The target is an archaeal ASCH domain-containing protein.

Target sequence: MKWEMGLQEEYIELIKAGKKKIEGRLYDEKRRQIKPGDIIIFEGGKLKVKVKGIRVYSSFKEMLEKEGIENVLPGVKSIEEGVKVYRQFYDEEREKKYGVVAIEIEPIE

Starting nanobody, numbered sequentially rather than by an antibody scheme: QLQLVESGGGLVQAGGSMRLSCAASRNVGGYTVGWHRQAPGKQRELVAKIFLTYTSYADSVKGRFTISRDNTKNTVYLQMNSLKVEDTAVYYCAATGYMGEDYYWGQGTQVTVSS

Co-folded model of the target and the binder:
Amino acid sequence: MKWEMGLQEEYIELIKAGKKKIEGRLYDEKRRQIKPGDIIIFEGGKLKVKVKGIRVYSSFKEMLEKEGIENVLPGVKSIEEGVKVYRQFYDEEREKKYGVVAIEIEPIE
Amino acid sequence: QLQLVESGGGLVQAGGSMRLSCAASRNVGGYTVGWHRQAPGKQRELVAKIFLTYTSYADSVKGRFTISRDNTKNTVYLQMNSLKVEDTAVYYCAATGYMGEDYYWGQGTQVTVSS
């Protein structure tokens, strides 16, 4: 299965460099359909990745702790600062309603 | 809706220094924030950007300009040293969100470098 998703270029570059190995999102209706082996196409083809694994958490805090913040948000120094990144786009009510998914990814040539 | 307001521009002599400020209406720590400039008759060009703890610069300003961020004030700065007449431009602050979905621009601030 192939999925199209948005992601700004700076995070795409971290994936290409092998520094960002996990993409974190709300576990909403679309993300619940993504399975290991699926392909994600970021930004209309700027990056294609293979889904290596899917892990679900109750919060971004738990995800960052369990996955390791360096794998999710390389360069962010603390879990607290990492949660603030997601809070800019996802409020606490939506986080509780949907939960959080860690999508383990690997770039495809 | 994110709002960006630039300030700190003005007239400065070549060799001088100036600091620009980009005040955001809310936290932009998850955004890529950049300074762009547009000289008369030229295309707008990226000068510097900050993303998480990473910074990058156009070759024409490396070693002279420094971008920084104060998250407690929701403000991104551009420190400009060793200014040249060629740095004369309107400077714009811009921000792009995590998913690349929006690109927000400020109104711009004029920097004029006289010889």

All structures and binding effects described here are predicted by computation, and none is an experimental measurement.

Q: The binder's Glu101, in CDR3, has no stable contact with the target. What does E101S do?

A: The variant ranks higher and becomes the baseline. Ser101 makes no lasting contact either, but the binder's Tyr98 gains a backbone hydrogen bond to target Gln8. The benefit may be indirect, through the way the loop settles.

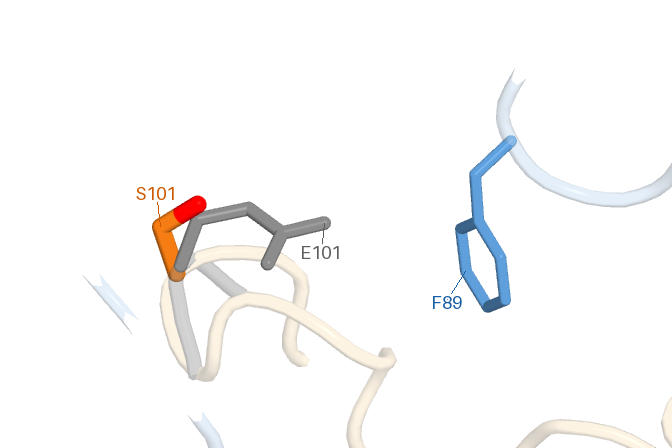
E101S near target Phe89, with the old side chain gray, the new one orange and the target blue. The close-ups each come from a single predicted structure, whose polar contacts are dashed; some don't hold up in repeat predictions, and the text doesn't count them.

Q: What about G29S, Y54N and Y98F together? The binder's Gly29 backbone hydrogen-bonds to target Gln88, and its Tyr54 meets target Leu14 and Pro74. Its Tyr98 lies among target Leu7, Tyr11, Tyr86 and Phe89 and hydrogen-bonds to Glu23.

A: This variant ranks far lower, and the model cannot place it reliably. Phenylalanine lacks the hydroxyl for the Glu23 bond, a plausible cost, though the three effects cannot be separated.

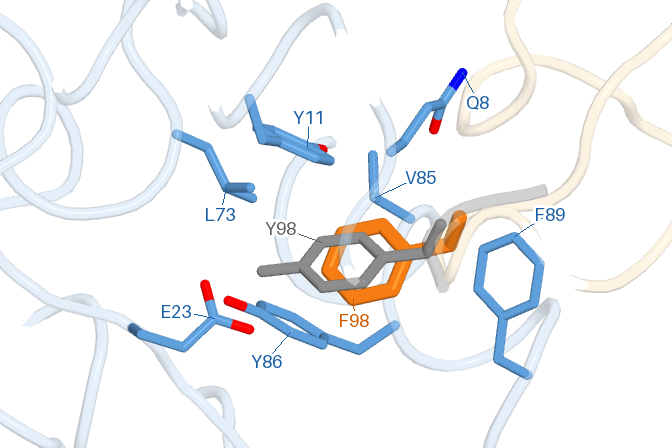
Y98F among target Tyr11, Glu23, Tyr86 and Phe89.

Q: The binder's Thr32 hydrogen-bonds to target Gln8 and Glu10, its Leu52 rests against target Tyr11 and Val76, and its Gly100 grazes target Leu7 and Gln8. How do T32N, L52D and G100M fare?

A: Predicted binding is much weaker, with no dependable structure to inspect. A charged aspartate may be poorly suited to the largely nonpolar surface that leucine covers, but either other mutation could contribute.

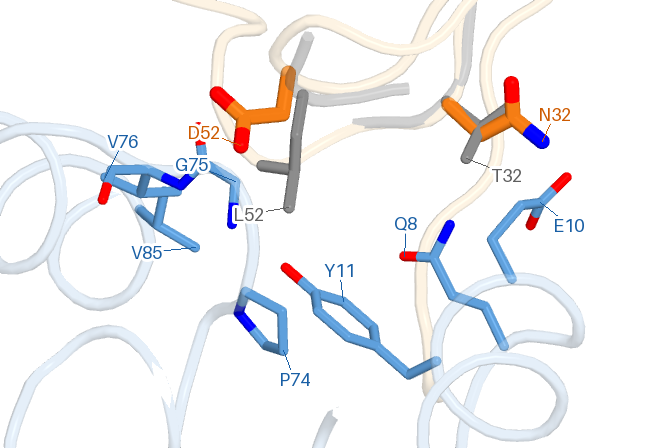
L52D and T32N laid onto the baseline pose, near target Gln8, Glu10, Tyr11 and Val76.

Q: What follows from Y31D, T53E and M99Y? The binder's Tyr31 leans on target Gln88 and Phe89, and its Thr53 hydrogen-bonds to the target's Gly75 backbone. Its Met99 touches target Gly6 and Tyr90 and pairs backbones with Leu7.

A: The variant ranks lower. Asp31 only brushes the target, while Glu53 lies against target Gly75 and Lys77. Tyr99 contacts target Gly6, Arg25 and Phe89 and hydrogen-bonds to Tyr90, but gives up the Leu7 bond. The new contacts apparently do not repay what is lost.

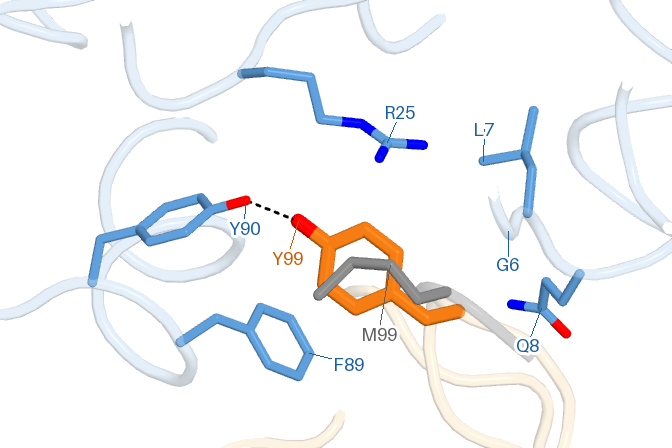
M99Y beside target Gly6, Leu7, Arg25, Phe89 and Tyr90.

Q: The binder's Asn27 hydrogen-bonds to target Gln88, its Tyr31 covers target Gln88 and Phe89, and its Leu52 meets target Tyr11 and Val76. Where do N27S, Y31M and L52M leave the design?

A: It ranks lower than the baseline. Ser27 scarcely reaches Gln88, Met31 keeps Gln88 but not Phe89, and Met52 retains leucine's partners while adding target Gly75. A looser hold by CDR1 on the target helix is one possible explanation.

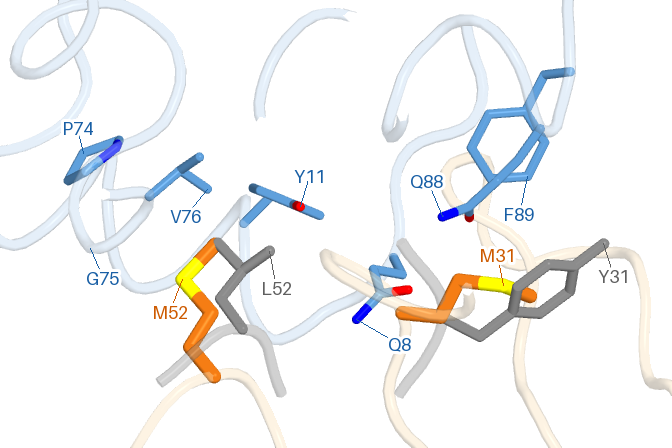
L52M and Y31M with target Tyr11, Val76, Gln88 and Phe89.

Q: And G29Q, F51R and M99W? The binder's Gly29 bonds to target Gln88, its Phe51 sits against target Glu10, Tyr11 and Leu14, and its Met99 contacts target Gly6, Leu7 and Tyr90.

A: The combination ranks far lower, and its bound arrangement is uncertain. Although arginine could pair with Glu10, it probably suits Tyr11 and Leu14 less well than phenylalanine does. Tryptophan may also crowd the space that flexible methionine fills.

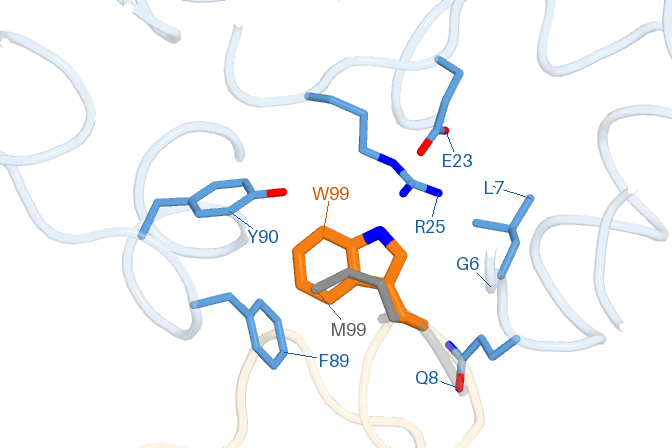
M99W near target Gly6, Leu7, Arg25 and Tyr90.

Q: The binder's Gly100 only skims target Leu7 and Gln8. What does G100T do alone?

A: The variant is predicted to bind more weakly. Thr100 contacts target Gln8 and hydrogen-bonds to target Glu43, but the binder's Met99 loses its backbone bond to Leu7. In this version of the loop, accommodating a branched residue may cost more than the added contacts return.

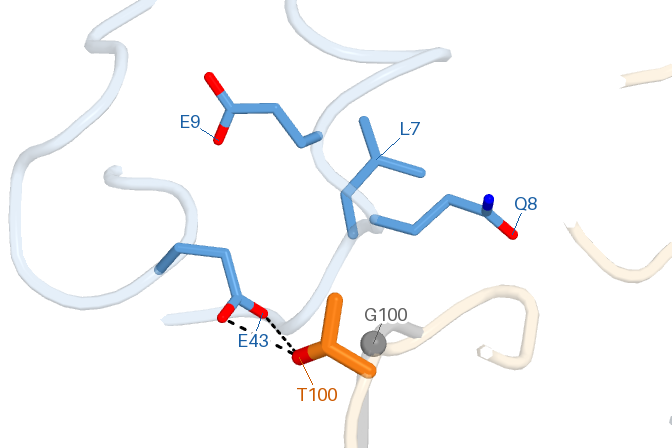
G100T with target Leu7, Gln8, Glu9 and Glu43.

Q: What happens with G29V, Y31R and Y54R? The binder's Gly29 and Tyr31 both engage target Gln88, with Tyr31 also on Phe89. Its Tyr54 touches target Leu14 and bonds to the Pro74 backbone.

A: They yield a variant that ranks far lower. Val29 keeps the Gln88 bond and adds target Lys84 and Val85. Arg31 bonds to Gln88 but leaves Phe89, and Arg54 finds no stable partner. Lost packing may contribute, as may extra positive charge near the target's lysines.

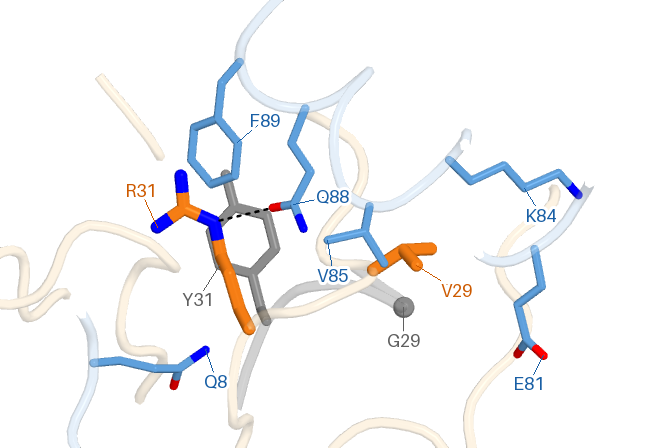
G29V and Y31R beside target Lys84, Val85, Gln88 and Phe89.

Q: The binder's Tyr98 fits among target Leu7, Tyr11, Tyr86 and Phe89 and bonds to Glu23. What is the effect of Y98I?

A: This single mutation is predicted to weaken binding greatly. Ile98 keeps the backbone pairing with target Gln8 and still touches Tyr11 and Phe89, but loses Leu7, Glu23 and Tyr86. Hydrophobicity alone seems insufficient here, where tyrosine offers reach, a ring and a polar tip.

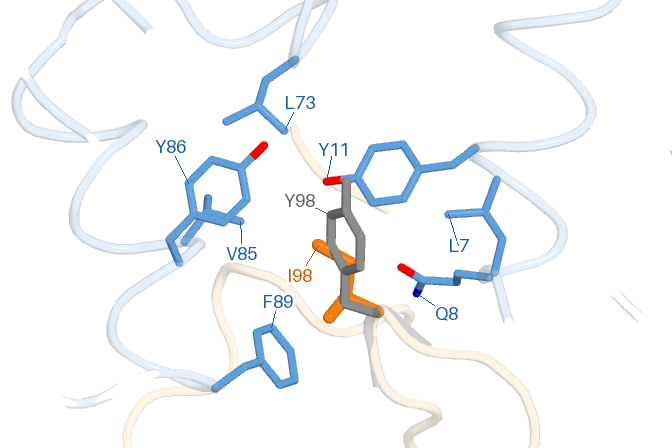
Y98I among target Leu7, Gln8, Tyr11, Tyr86 and Phe89.

Q: How do Y31W, T32A and Y54I compare? The binder's Tyr31 contacts target Gln88 and Phe89, its Thr32 bonds to target Gln8 and Glu10, and its Tyr54 meets target Leu14 and Pro74.

A: The variant ranks far lower. Trp31 makes only glancing contact, Ala32 touches Glu10 but forms neither hydrogen bond, and Ile54 has no lasting partner. All three sites lose interactions, so the cost may be shared.

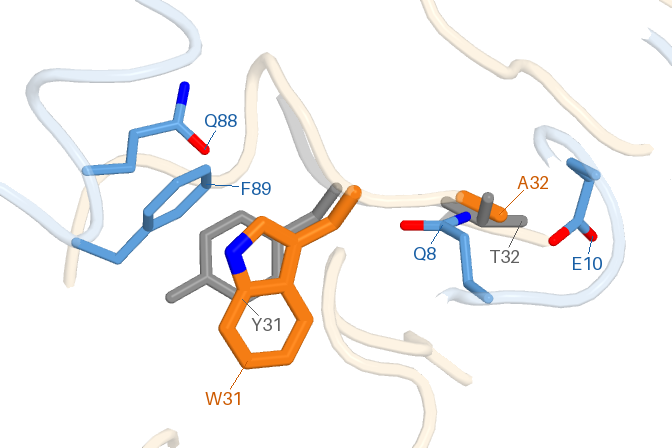
T32A and Y31W with target Gln8, Glu10, Gln88 and Phe89.

Q: The binder's Thr32 bonds to target Gln8 and Glu10, its Tyr98 reaches target Glu23 past several aromatic rings, and its Asp102 grazes target Phe89. What comes of T32D, Y98N and D102P?

A: Much weaker binding is predicted, and no trustworthy pose emerges. Asp32 could repel Glu10, Asn98 is probably too short to fill tyrosine's place, and Pro102 might distort the loop.

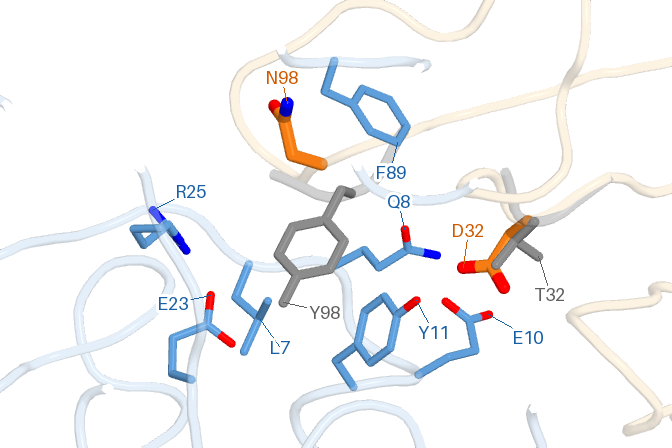
Y98N and T32D laid onto the baseline pose, near target Glu10, Tyr11, Glu23 and Phe89.

Q: What does T32N do by itself, given the bonds from the binder's Thr32 to target Gln8 and Glu10?

A: It ranks lower. Asn32 holds Gln8 but lets go of Glu10. The binder's Phe51 also loses target Leu14, and its Tyr98 loses target Tyr86, suggesting that compact threonine lets the surrounding interface seat better.

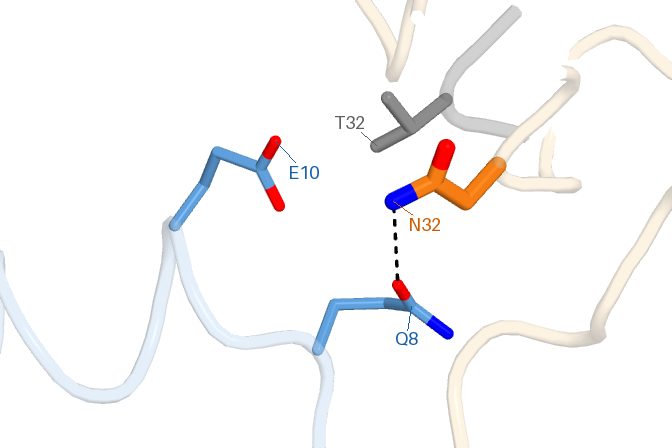
T32N beside target Gln8 and Glu10.

Q: What about G29I, Y31N and T53D? The binder's Gly29 bonds to target Gln88, its Tyr31 rests on target Gln88 and Phe89, and its Thr53 bonds to the target's Gly75 backbone.

A: The variant is predicted to bind more tightly and becomes the baseline. Ile29 lies along target Glu81, Lys84 and Val85, Asn31 hydrogen-bonds to Gln88, and Asp53 forms a salt bridge with target Lys77. The binder's Asn27 also gains bonds to Lys84 and Gln88. Broader helix coverage and charge pairing both plausibly help, though no mutation can be credited alone.

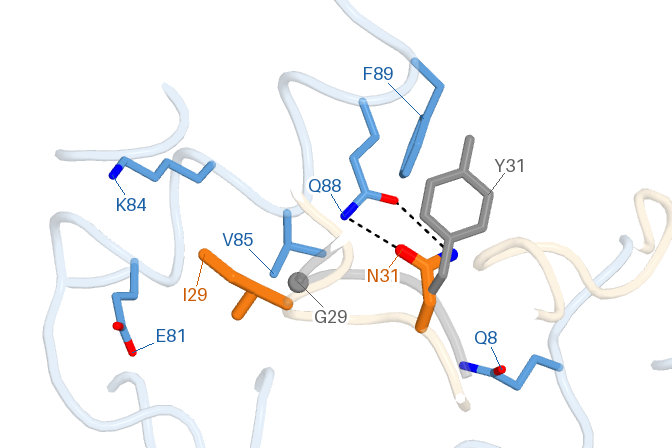
G29I and Y31N with target Glu81, Lys84, Val85 and Gln88.

Q: The binder's Gly97 and Gly100 lightly touch target Gln8, Gly100 also brushes target Leu7 and Glu43, and the binder's Tyr103 has no stable contact. How do G97P, G100T and Y103P fare?

A: This variant ranks higher, and all three mutations carry forward. Pro97 rests on target Phe89, Thr100 remains in light contact, and Pro103 has no steady partner. The binder's Arg26 and Tyr98 gain hydrogen bonds to target Gln88 and Lys20 respectively, although its Thr32 loses target Glu10. The prolines may stiffen CDR3 in a useful shape. Since G100T alone ranks lower on the earlier baseline, its cost is probably either offset or dependent on context.

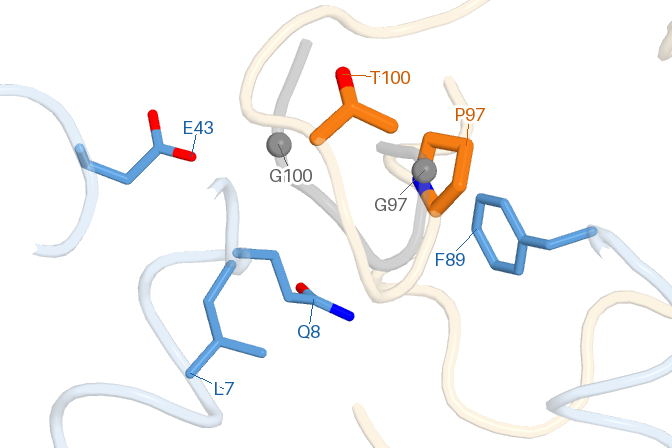
G100T and G97P near target Leu7, Gln8, Glu43 and Phe89.

Q: The binder's Leu52 now lies against target Gly75. What does L52N do?

A: The ranking is essentially unchanged, and the baseline keeps leucine. Asn52 makes the same contact, which suggests that this pose does not need a hydrophobic side chain here.

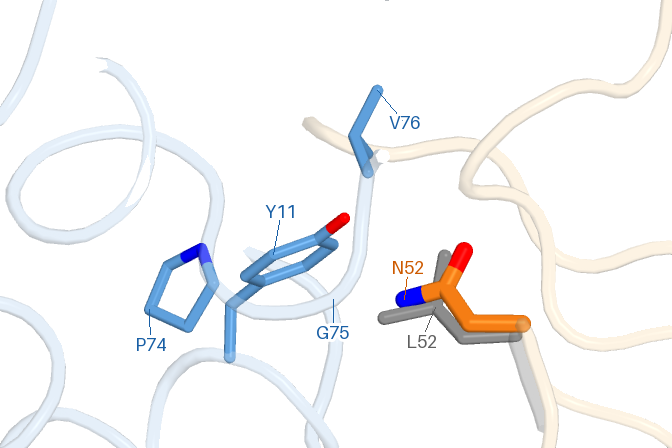
L52N near target Tyr11, Pro74, Gly75 and Val76.

Q: What follows from N27H, Y98S and M99L? The binder's Asn27 bonds to target Lys84 and Gln88. Its Tyr98 fills a largely hydrophobic pocket and bonds to target Lys20 and Glu23, while its Met99 touches target Arg25, Phe89 and Tyr90.

A: The variant ranks far lower. His27 loses the Gln88 hydrogen bonds, whereas Leu99 keeps methionine's partners. Ser98 retains only target Tyr11 and the backbone pairing with Gln8. The emptied pocket is the likeliest cause, in keeping with Y98I.

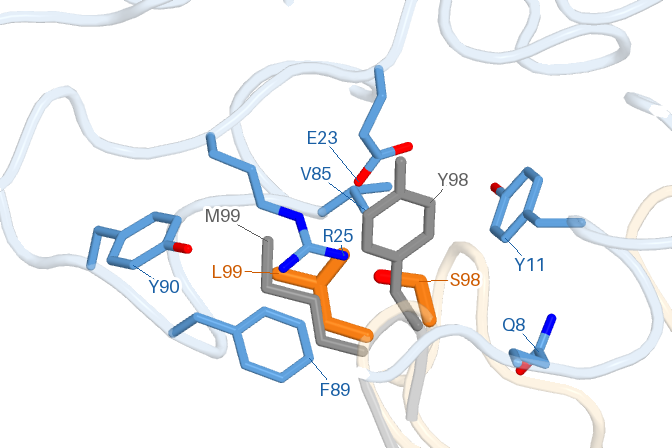
Y98S and M99L among target Tyr11, Glu23, Arg25, Phe89 and Tyr90.

The best design overall carries G29I, Y31N, T53D, G97P, G100T, E101S and Y103P. It ranks far higher than the starting nanobody, and its interface is predicted with confidence.

Final sequence: QLQLVESGGGLVQAGGSMRLSCAASRNVIGNTVGWHRQAPGKQRELVAKIFLDYTSYADSVKGRFTISRDNTKNTVYLQMNSLKVEDTAVYYCAATPYMTSDPYWGQGTQVTVSS

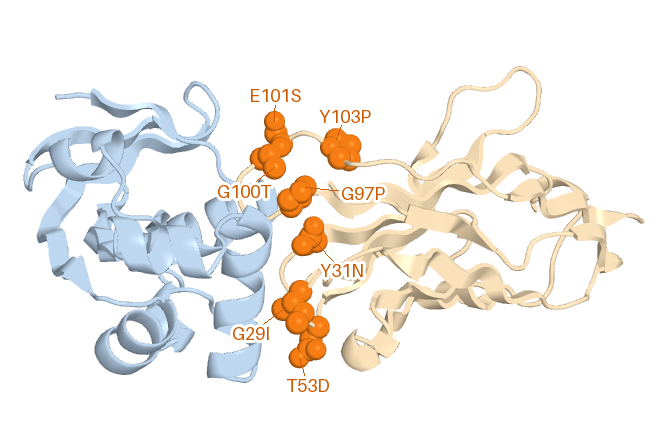
The whole final complex, with the target pale blue, the binder pale orange and side chains that differ from the start as orange spheres.

The predictions most clearly favor tyrosine at binder position 98. Its ring sits among target Leu7, Tyr11, Leu73, Val85 and Phe89, its hydroxyl reaches Lys20 and Glu23, and its backbone pairs with Gln8. On either side, the binder's Pro97 and Met99 add nonpolar contact with Phe89.

Along the target helix from Glu81 to Gln88, the favored design combines a hydrophobic Ile29 with hydrogen-bonding side chains at binder positions 26, 27 and 31, all directed at Gln88. Elsewhere it keeps a small polar Thr32 for target Gln8 and an aromatic Phe51 for target Tyr11 and Leu14. Its Lys49 and Asp53 supply opposite charges for target Glu10 and Lys77, while its position 52 accepts leucine or asparagine.

The predictions argue against shrinking the binder's Tyr98 or exchanging its Thr32 for asparagine. Less certainly, because the evidence comes from combined mutations, they disfavor charge at binder positions 51 and 52, bulky rings at 99, and replacing Tyr54.